# Fitting a nanobody to a charged, loop-rich surface

A surface made mostly of loops, with charged side chains scattered among hydrophobic ones, poses a chemical problem. Polar groups that lose their water need new partners, while nonpolar groups need a close fit. Here that surface belonged to a GP-PDE domain-containing protein from Rhodobacterales, and the binder was a 126-residue nanobody.

Target: MLPKLKFLPIAHRGGNTDFPENTIASFKKALELGYTCIETDVQVSLDKVVYVYHDSDFKRLLDIDKKVSDTRSEEIDTYLLAGKHKIPRLQEVFDQFPETIFNIDAKSWDVVKPLADIIKESNAMSRVYIASFSDRRVRYLSKILGGKVKTVAGTLQVIKFIIGFLTGVRFSFSADFIQVPERKFGITLVSYRSMQYAKRIKIPVHVWTINDQHKMASLIQLGVNGIMTDECEKLKLVLEKSI

Starting nanobody: EVQLQASGGGLVQAGGSLRLSCAASGRDLSKYDVAWFRQAPGKEREFVTAIMWSLGRTSYTDSVKGRFTISRDNAKNTVYLEMNSLKPEDTAVYYCATTTFTYPVIGTEEEDYDYWGQGTQVTVSS

This is the structural model for those sequences.
């Protein structure tokens, strides 16, 4: 399907309506629905194995009061989300989904080197977006990957974007994408004004996390370049009607 | 400022070969989709081929499949179009173009591309 709106639907943590977030099953469902881009998160074990997992500990999803960074991969591999689904190793995800674009949020500095090594070893540099709140972390990751991956603006570049659309000053951005919530810092970040600025300086804007169909439609009409959603089927339906 | 320079056109006999080049400044082409379009006399500009940033995937319009090959040399920041078994109907001005965005699929319309090179003439005599 060719995008007429220059629009990227993104499965947030692979979606979570049918299967737990950040699992092989949720990723397979997203691809079945036609998604080509999956947003995911990485954490590193005590013995430096990279897992596809959002939280720094296992409390929310498994009720285990233990940090990922304090747990060996052998133990993590025994854990089952919703009693059925393993926490995937990133290597396994790259192997099973060789044609999928992954938007990967690097949550900590200790995951940076192992993440970069896996991206290189898997020849995945041409299908990875690197994101972090830290612009320094993104810049460092991009550098050690030879500048070949695409990058997402961290907090300082988002603040620069805000100043830009409020003042009209044409700033240059090192990031390839702006990925923001609708509102933050008491400011509406996704508005007619901000989107006209983004269009003028030619930087794509993705909005997260949007799960309401009416809001999806209104943001698409406003001209956003992508939506991250947990509600992957709902966004698919909205896009089918918005031809 | 993004600048594209298309070159390598010329006059060739039917059945011959040419290689077109699209060199860029102000943009690392390895991070973007790049396409070739062509415009024959009296016709609208049409999609020929593209190479994506993602996985290096390629697409070709039906009339050139098996004869044309798009490729990328990242060290030279250059995209090539190898044209073999040329036919008189391949006579056109050839343009290269690149995107501002990364699309989930290959764009085949002019409006999908934001930066355009000047054309290079390819003339295939019978």
């Amino acid at each position: 399907m060719l995008p007429k709106l220059k629009f990227l639907p993104i499965a947030h943590r692979g979606g979570n309506t049918d299967f737990p977030e950040n699992t092989i099953a949720s990723f397979k469902k997203a691809l079945e629905l036609g998604y080509t881009c999956i947003e995911t998160d990485v954490q590193v074990s005590l013995d430096k194995v990279v897992y596809v997992y959002h939280d720094s500990d296992f409390k929310r999803l498994l009720d285990i009061d233990k940090k990922v960074s304090d747990t060996r991969s052998e133990e993590i591999d025994t854990y089952l989300l919703a009693g059925k689904h393993k926490i995937p190793r990133l290597q396994e995800v790259f192997d099973q989904f060789p044609e999928t674009i992954f938007n990967i949020d690097a949550k900590s500095w200790d995951v940076v080197k192992p993440l970069a090594d896996i991206i290189k070893e898997s020849n995945a540099m041409s299908r990875v977006y690197i994101a972090s709140f830290s612009d320094r972390r993104v810049r460092y990751l991009s550098k050690i990957l030879g500048g070949k991956v695409k990058t997402v603006a961290g907090t300082l570049q988002v603040i620069k974007f805000i100043i830009g659309f409020l003042t009209g000053v044409r700033f240059s951005f090192s990031a390839d994408f702006i990925q923001v919530p609708e509102r933050k810092f008491g400011i509406t970040l996704v508005s007619y004004r901000s989107m006209q600025y983004a269009k003028r300086i030619k930087i794509p804007v993705h909005v997260w996390t949007i799960n309401d169909q009416h809001k999806m439609a209104s943001l698409i009409q406003l001209g956003v370049n992508g939506i991250m959603t947990d509600e992957c089927e709902k966004l698919k339906l909205v896009l089918e009607k918005s031809i | 400022e993004v600048q594209l320079q298309a070159s390598g056109g010329g006059l060739v006999q039917a059945g011959g070969s040419l290689r077109l080049s699209c060199a860029a400044s102000g943009r690392d082409l390895s991070k973007y989709d790049v396409a070739w379009f062509r415009q024959a006399p009296g016709k609208e500009r049409e999609f020929v081929t593209a190479i994506m940033w993602s996985l290096g995937r390629t697409s070709y319009t039906d009339s050139v499949k098996g004869r044309f090959t798009i490729s990328r040399d990242n060290a030279k920041n250059t995209v090539y179009l190898e044209m073999n078994s040329l036919k008189p109907e391949d006579t056109a001005v050839y343009y290269c173009a690149t995107t501002t965005f990364t699309y989930p699929v290959i764009g085949t319309e002019e409006e999908d591309y934001d930066y355009w090179g000047q054309g290079t003439q390819v003339t295939v005599s019978s």

All structures and effects were determined by computation, not by experiment. Numbering runs sequentially along each chain rather than following an antibody scheme. Every swap was made in the binder, and each mutant was compared with the parent sequence, the best design up to that point.

## 1. R57S and D112E

For the R57S/D112E mutant, predicted affinity declined sharply. Binder R57, in CDR2, had formed a salt bridge with target E99 and a hydrogen bond to its backbone, whereas D112, in CDR3, only grazed target K6. The mutant could not be placed reliably, but serine is short and uncharged, so losing the bridge was a plausible cause.

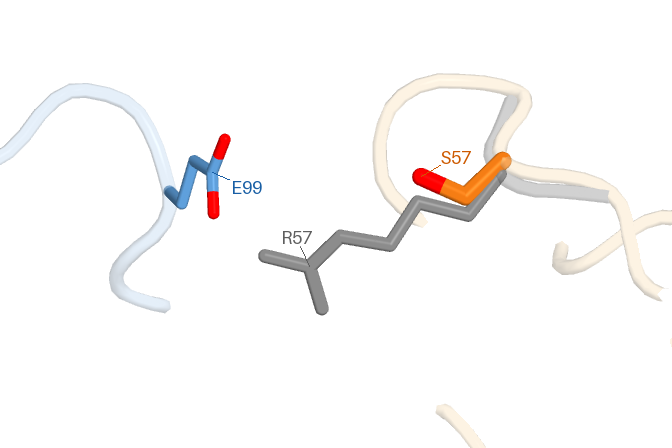
R57S near target E99, laid onto the parent's pose, with the old side chain gray, the new one orange and target residues blue. The close-ups each come from a single predicted structure, whose polar contacts are dashed; the text follows the consensus of the predictions, so the two can differ.

## 2. L55G and T108I

With L55G and T108I, the binder was predicted to associate far less readily than the parent sequence. Binder L55, in CDR2, had rested against target E99 and R127 while its backbone hydrogen-bonded to target S126; T108 had no lasting contact. No dependable complex emerged. Glycine may have both removed the packing and loosened that backbone.

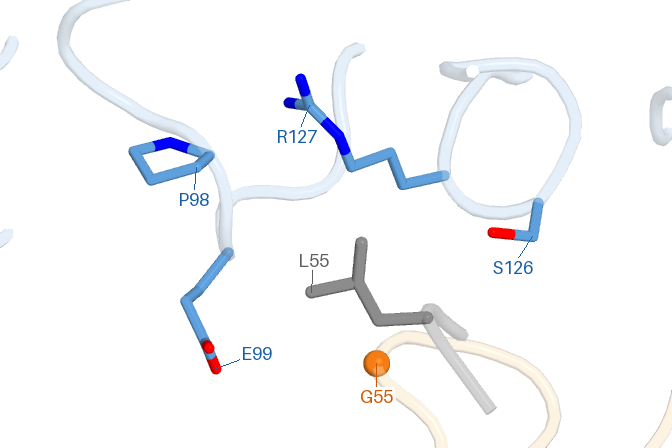
L55G with target P98, E99, S126 and R127.

## 3. R57E and F101E

As a result of R57E and F101E, much of the predicted affinity was lost. The binding geometry became uncertain, but both swaps looked chemically unfavorable. One put an acid where arginine had paired with target E99. The other replaced a CDR3 ring that had nestled against target K6, P204 and N225.

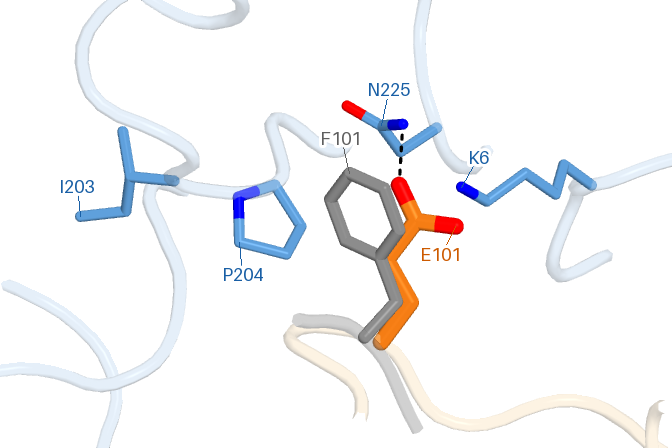
F101E with target K6, I203, P204 and N225.

## 4. L55R and T100S

Carrying L55R and T100S, the nanobody was expected to be a much weaker binder, and its position on the target was unresolved. Arginine might have been repelled by target R127, which leucine had touched. Serine also lacked the methyl group of binder T100, a CDR3 residue that had leaned on target K202.

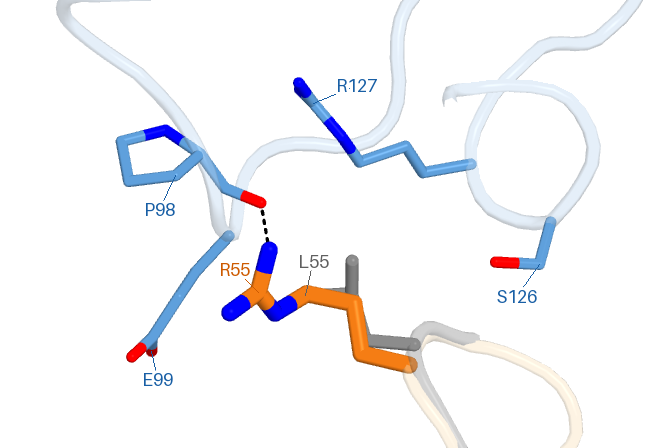
L55R with target P98, E99, S126 and R127.

## 5. Y32F and L55Y

Y32F and L55Y yielded a looser binder in the model. Binder position 32, in CDR1, only brushed target K150 and D176 with either ring. Y55 still touched target E99 and R127, added packing on P98, and hydrogen-bonded to the backbones of P98 and E99. However, the bonds to target S126 disappeared, suggesting that the new contacts did not repay their loss.

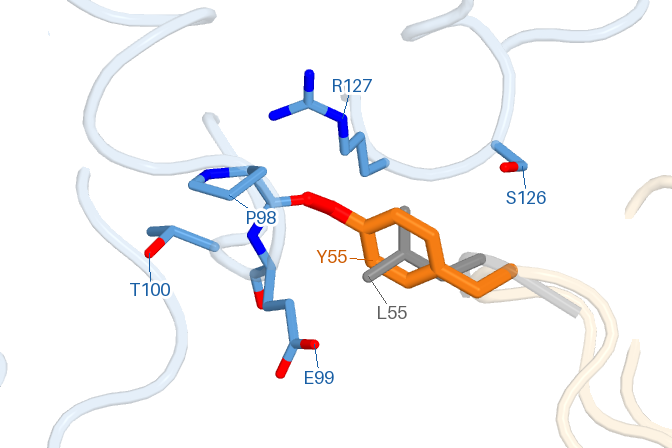
L55Y with target P98, E99, T100, S126 and R127.

## 6. K31R and W53D

According to the prediction, K31R and W53D made the binder far worse at holding the target. Binder K31, in CDR1, had contacted target V149 and K150 and formed a salt bridge with D176. Binder W53, in CDR2, had spread across target I101, S126, R127, Y129 and K150. No trustworthy arrangement was found. Arginine kept the charge, but aspartate could hardly cover the indole's footprint, making it the likelier culprit.

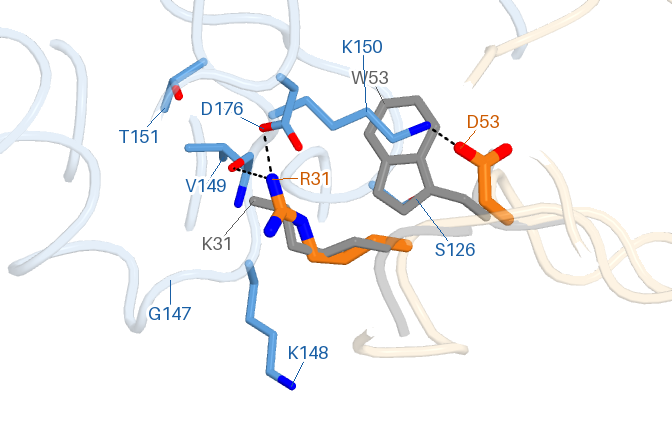
K31R and W53D with target S126, G147, K148, V149, K150, T151 and D176.

## 7. S54T and T102E

For the S54T/T102E mutant, predicted affinity improved. Binder T54, in CDR2, lay against target I101 as serine had. In CDR3, E102 turned a hydrogen bond with target K150 into a salt bridge, packed against target I101 and Y129, and hydrogen-bonded to Y129. Binder W53 left target I101 and bonded to the backbone of target K148. Either swap could have contributed, and both entered the parent sequence.

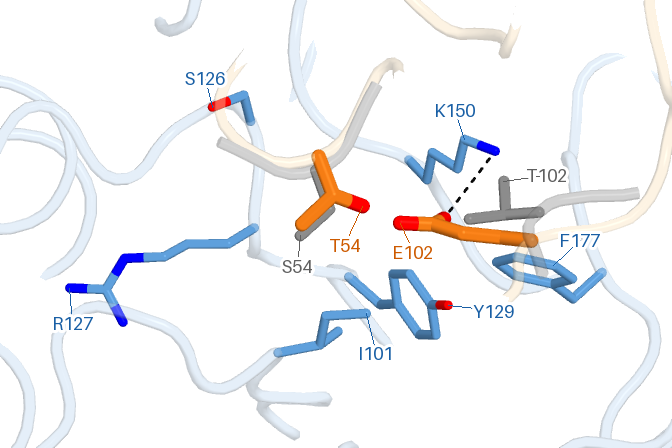
T102E and S54T with target I101, S126, R127, Y129, K150 and F177.

## 8. Y103N and D112K

With Y103N and D112K, the binder was expected to associate much less readily. Binder Y103, in CDR3, had lain against target K6. In this parent, binder D112 formed a salt bridge with target K4 and a backbone hydrogen bond to K6. The mutant's placement was unreliable, but removing a ring and adding a positive charge beside these lysines could both have hurt.

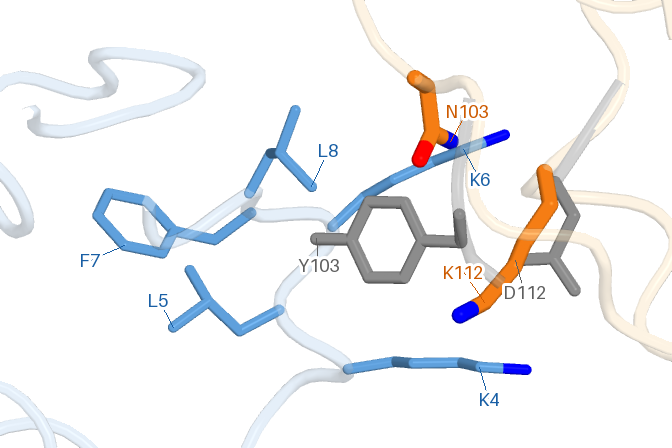
Y103N and D112K, laid onto the parent's pose, with target K4, L5, K6, F7 and L8.

## 9. D28S and Y32R

As a result of D28S and Y32R in CDR1, predicted affinity fell steeply. Binder D28 had scarcely reached target G147, while Y32 in this parent hydrogen-bonded to target D176. Arginine might have paired with that acid or been repelled by nearby target K150. Without a credible model of the complex, the contacts did not explain the loss.

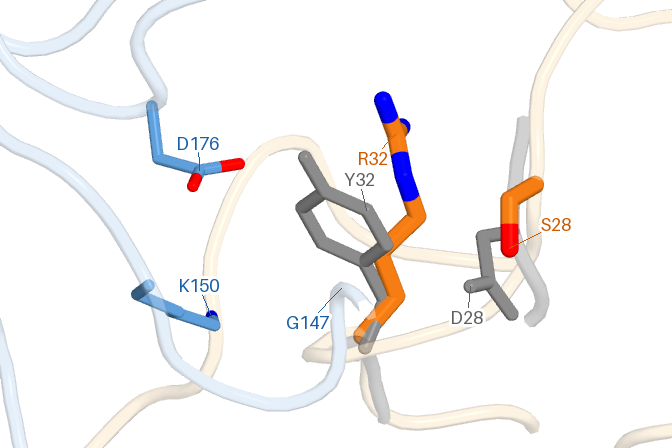
Y32R and D28S, laid onto the parent's pose, with target G147, K150 and D176.

## 10. R57S and F101D

Carrying R57S and F101D, the nanobody was predicted to be a far weaker binder, with no well-defined orientation. It again gave up the arginine facing target E99 and the ring against target K6, P204 and N225. The result echoed mutant 3, though neither position was ever changed alone.

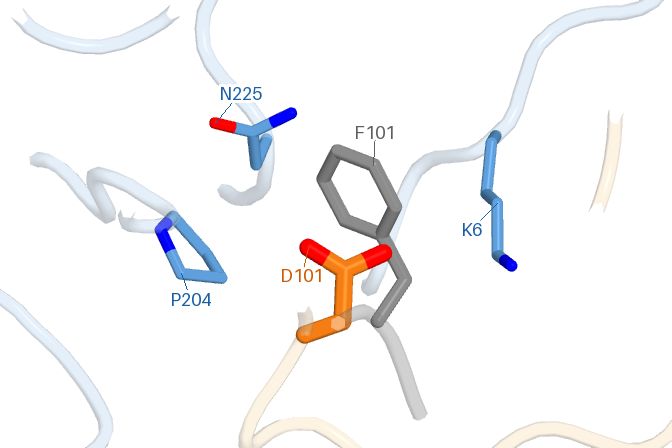
F101D, laid onto the parent's pose, with target K6, P204 and N225.

## 11. E102Y and Y115W

E102Y and Y115W yielded a looser modelled binder. Binder Y102 packed against target L8, I101 and F177 but surrendered the polar links to Y129 and K150. In CDR3, W115 only skimmed target K202, where tyrosine had fitted closely. Extra bulk apparently did not compensate for these losses.

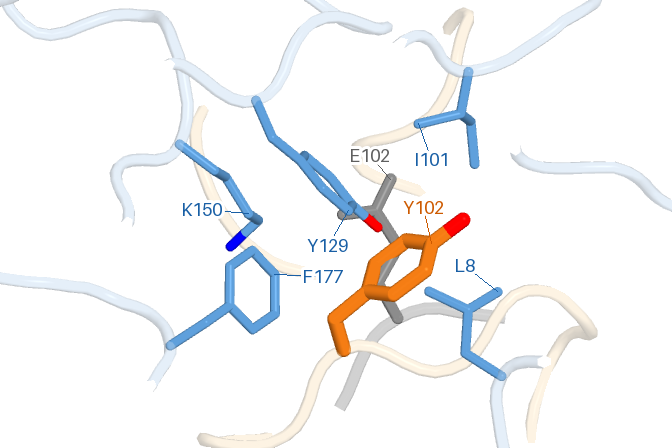
E102Y with target L8, I101, Y129, K150 and F177.

## 12. T100G and Y103I

According to the prediction, T100G and Y103I made the binder worse at holding the target. Binder G100 hardly reached target K202 or P204, and I103 lost the ring's contact with target K6. Binder W53 also lost its bond to target K148, and E102 its packing on target Y129. Smaller side chains seemed to slacken the wider interface.

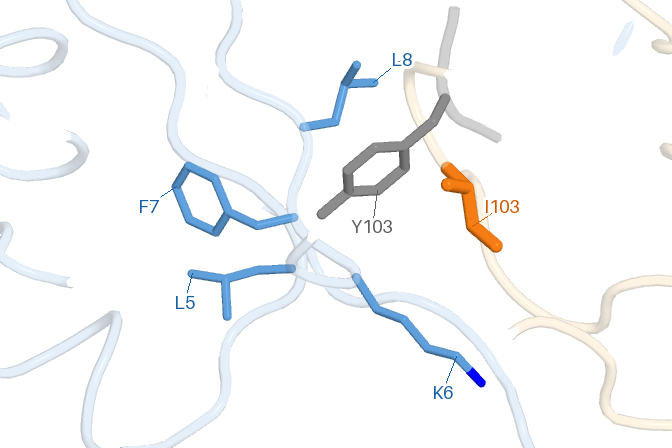
Y103I with target L5, K6, F7 and L8.

## 13. E102T and D112F

For the E102T/D112F mutant, computed affinity improved. The restored binder T102 touched target Y129 and hydrogen-bonded to K150, so the salt bridge there was apparently dispensable. Binder F112 traded its polar contacts with target K4 and K6 for hydrophobic packing on L5, and W53 gained contact with target V128. The new ring was a plausible contributor, though not tested alone. This mutant became the parent sequence.

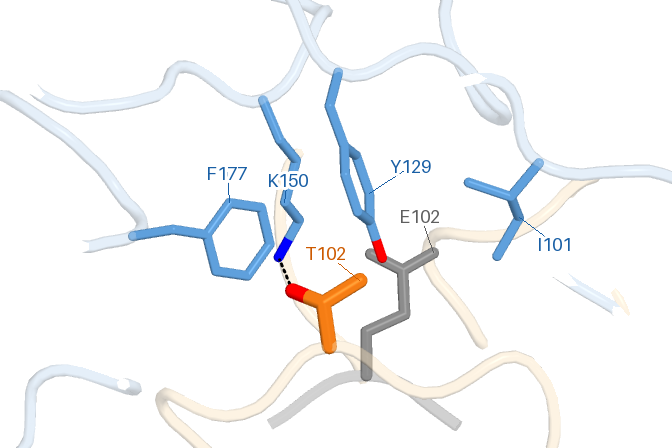
E102T with target I101, Y129, K150 and F177.

## 14. K31V and T100I

With K31V and T100I, the binder was predicted to associate far more readily. Binder V31 gave up the salt bridge to target D176 and the backbone bond to K150, but packed along K148, V149 and K150. Binder I100 left target K202 for K150, D176 and P204, and its backbone bonded to K150. Binder S30 gained a bond to the backbone of target G147, while T102 lost packing on target Y129. The branched side chains probably suited the nonpolar stems of the lysines. Both swaps were kept.

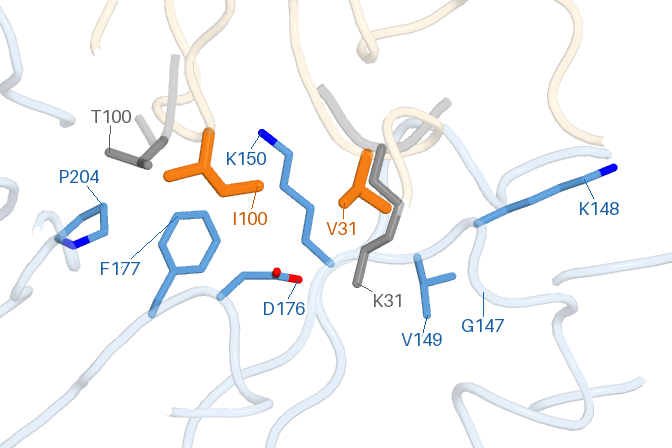
K31V and T100I with target G147, K148, V149, K150, D176, F177 and P204.

## What the target asked of a binder

Mutant 14 was the best design overall. It differed from the start by K31V, S54T, T100I and D112F, had a confidently modelled interface, and was predicted to bind far better.

Final nanobody: EVQLQASGGGLVQAGGSLRLSCAASGRDLSVYDVAWFRQAPGKEREFVTAIMWTLGRTSYTDSVKGRFTISRDNAKNTVYLEMNSLKPEDTAVYYCATTIFTYPVIGTEEEFYDYWGQGTQVTVSS

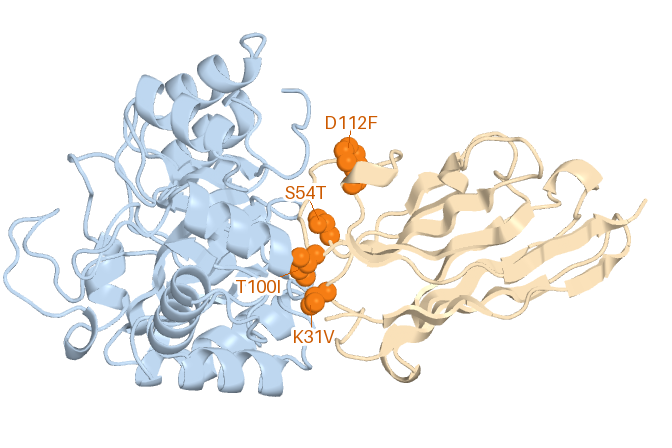
The whole final complex, with the target pale blue, the binder pale orange and side chains that differ from the start as orange spheres.

Because swaps came in pairs, the preferences at single positions were inferences. In CDR2, the predictions favored a broad W53 across target S126 to Y129, L55 with its backbone bonded to target S126, and a positive R57 opposite target E99. Around target K150, they favored branched hydrophobic residues at binder positions 31 and 100 and a hydrogen-bonding threonine or glutamate at 102. Target D176 still had a charged partner in the final model, binder R27.

In CDR3, the predictions favored aromatic rings: F101 against target P204, Y103 against K6, F112 against L5 and Y115 against K202. They argued against acids at binder positions 53 and 101, replacing L55 or R57, shrinking 100 or 103, and placing positive charge at 32 or 112. Even on this charged surface, close packing could apparently be worth more than a salt bridge.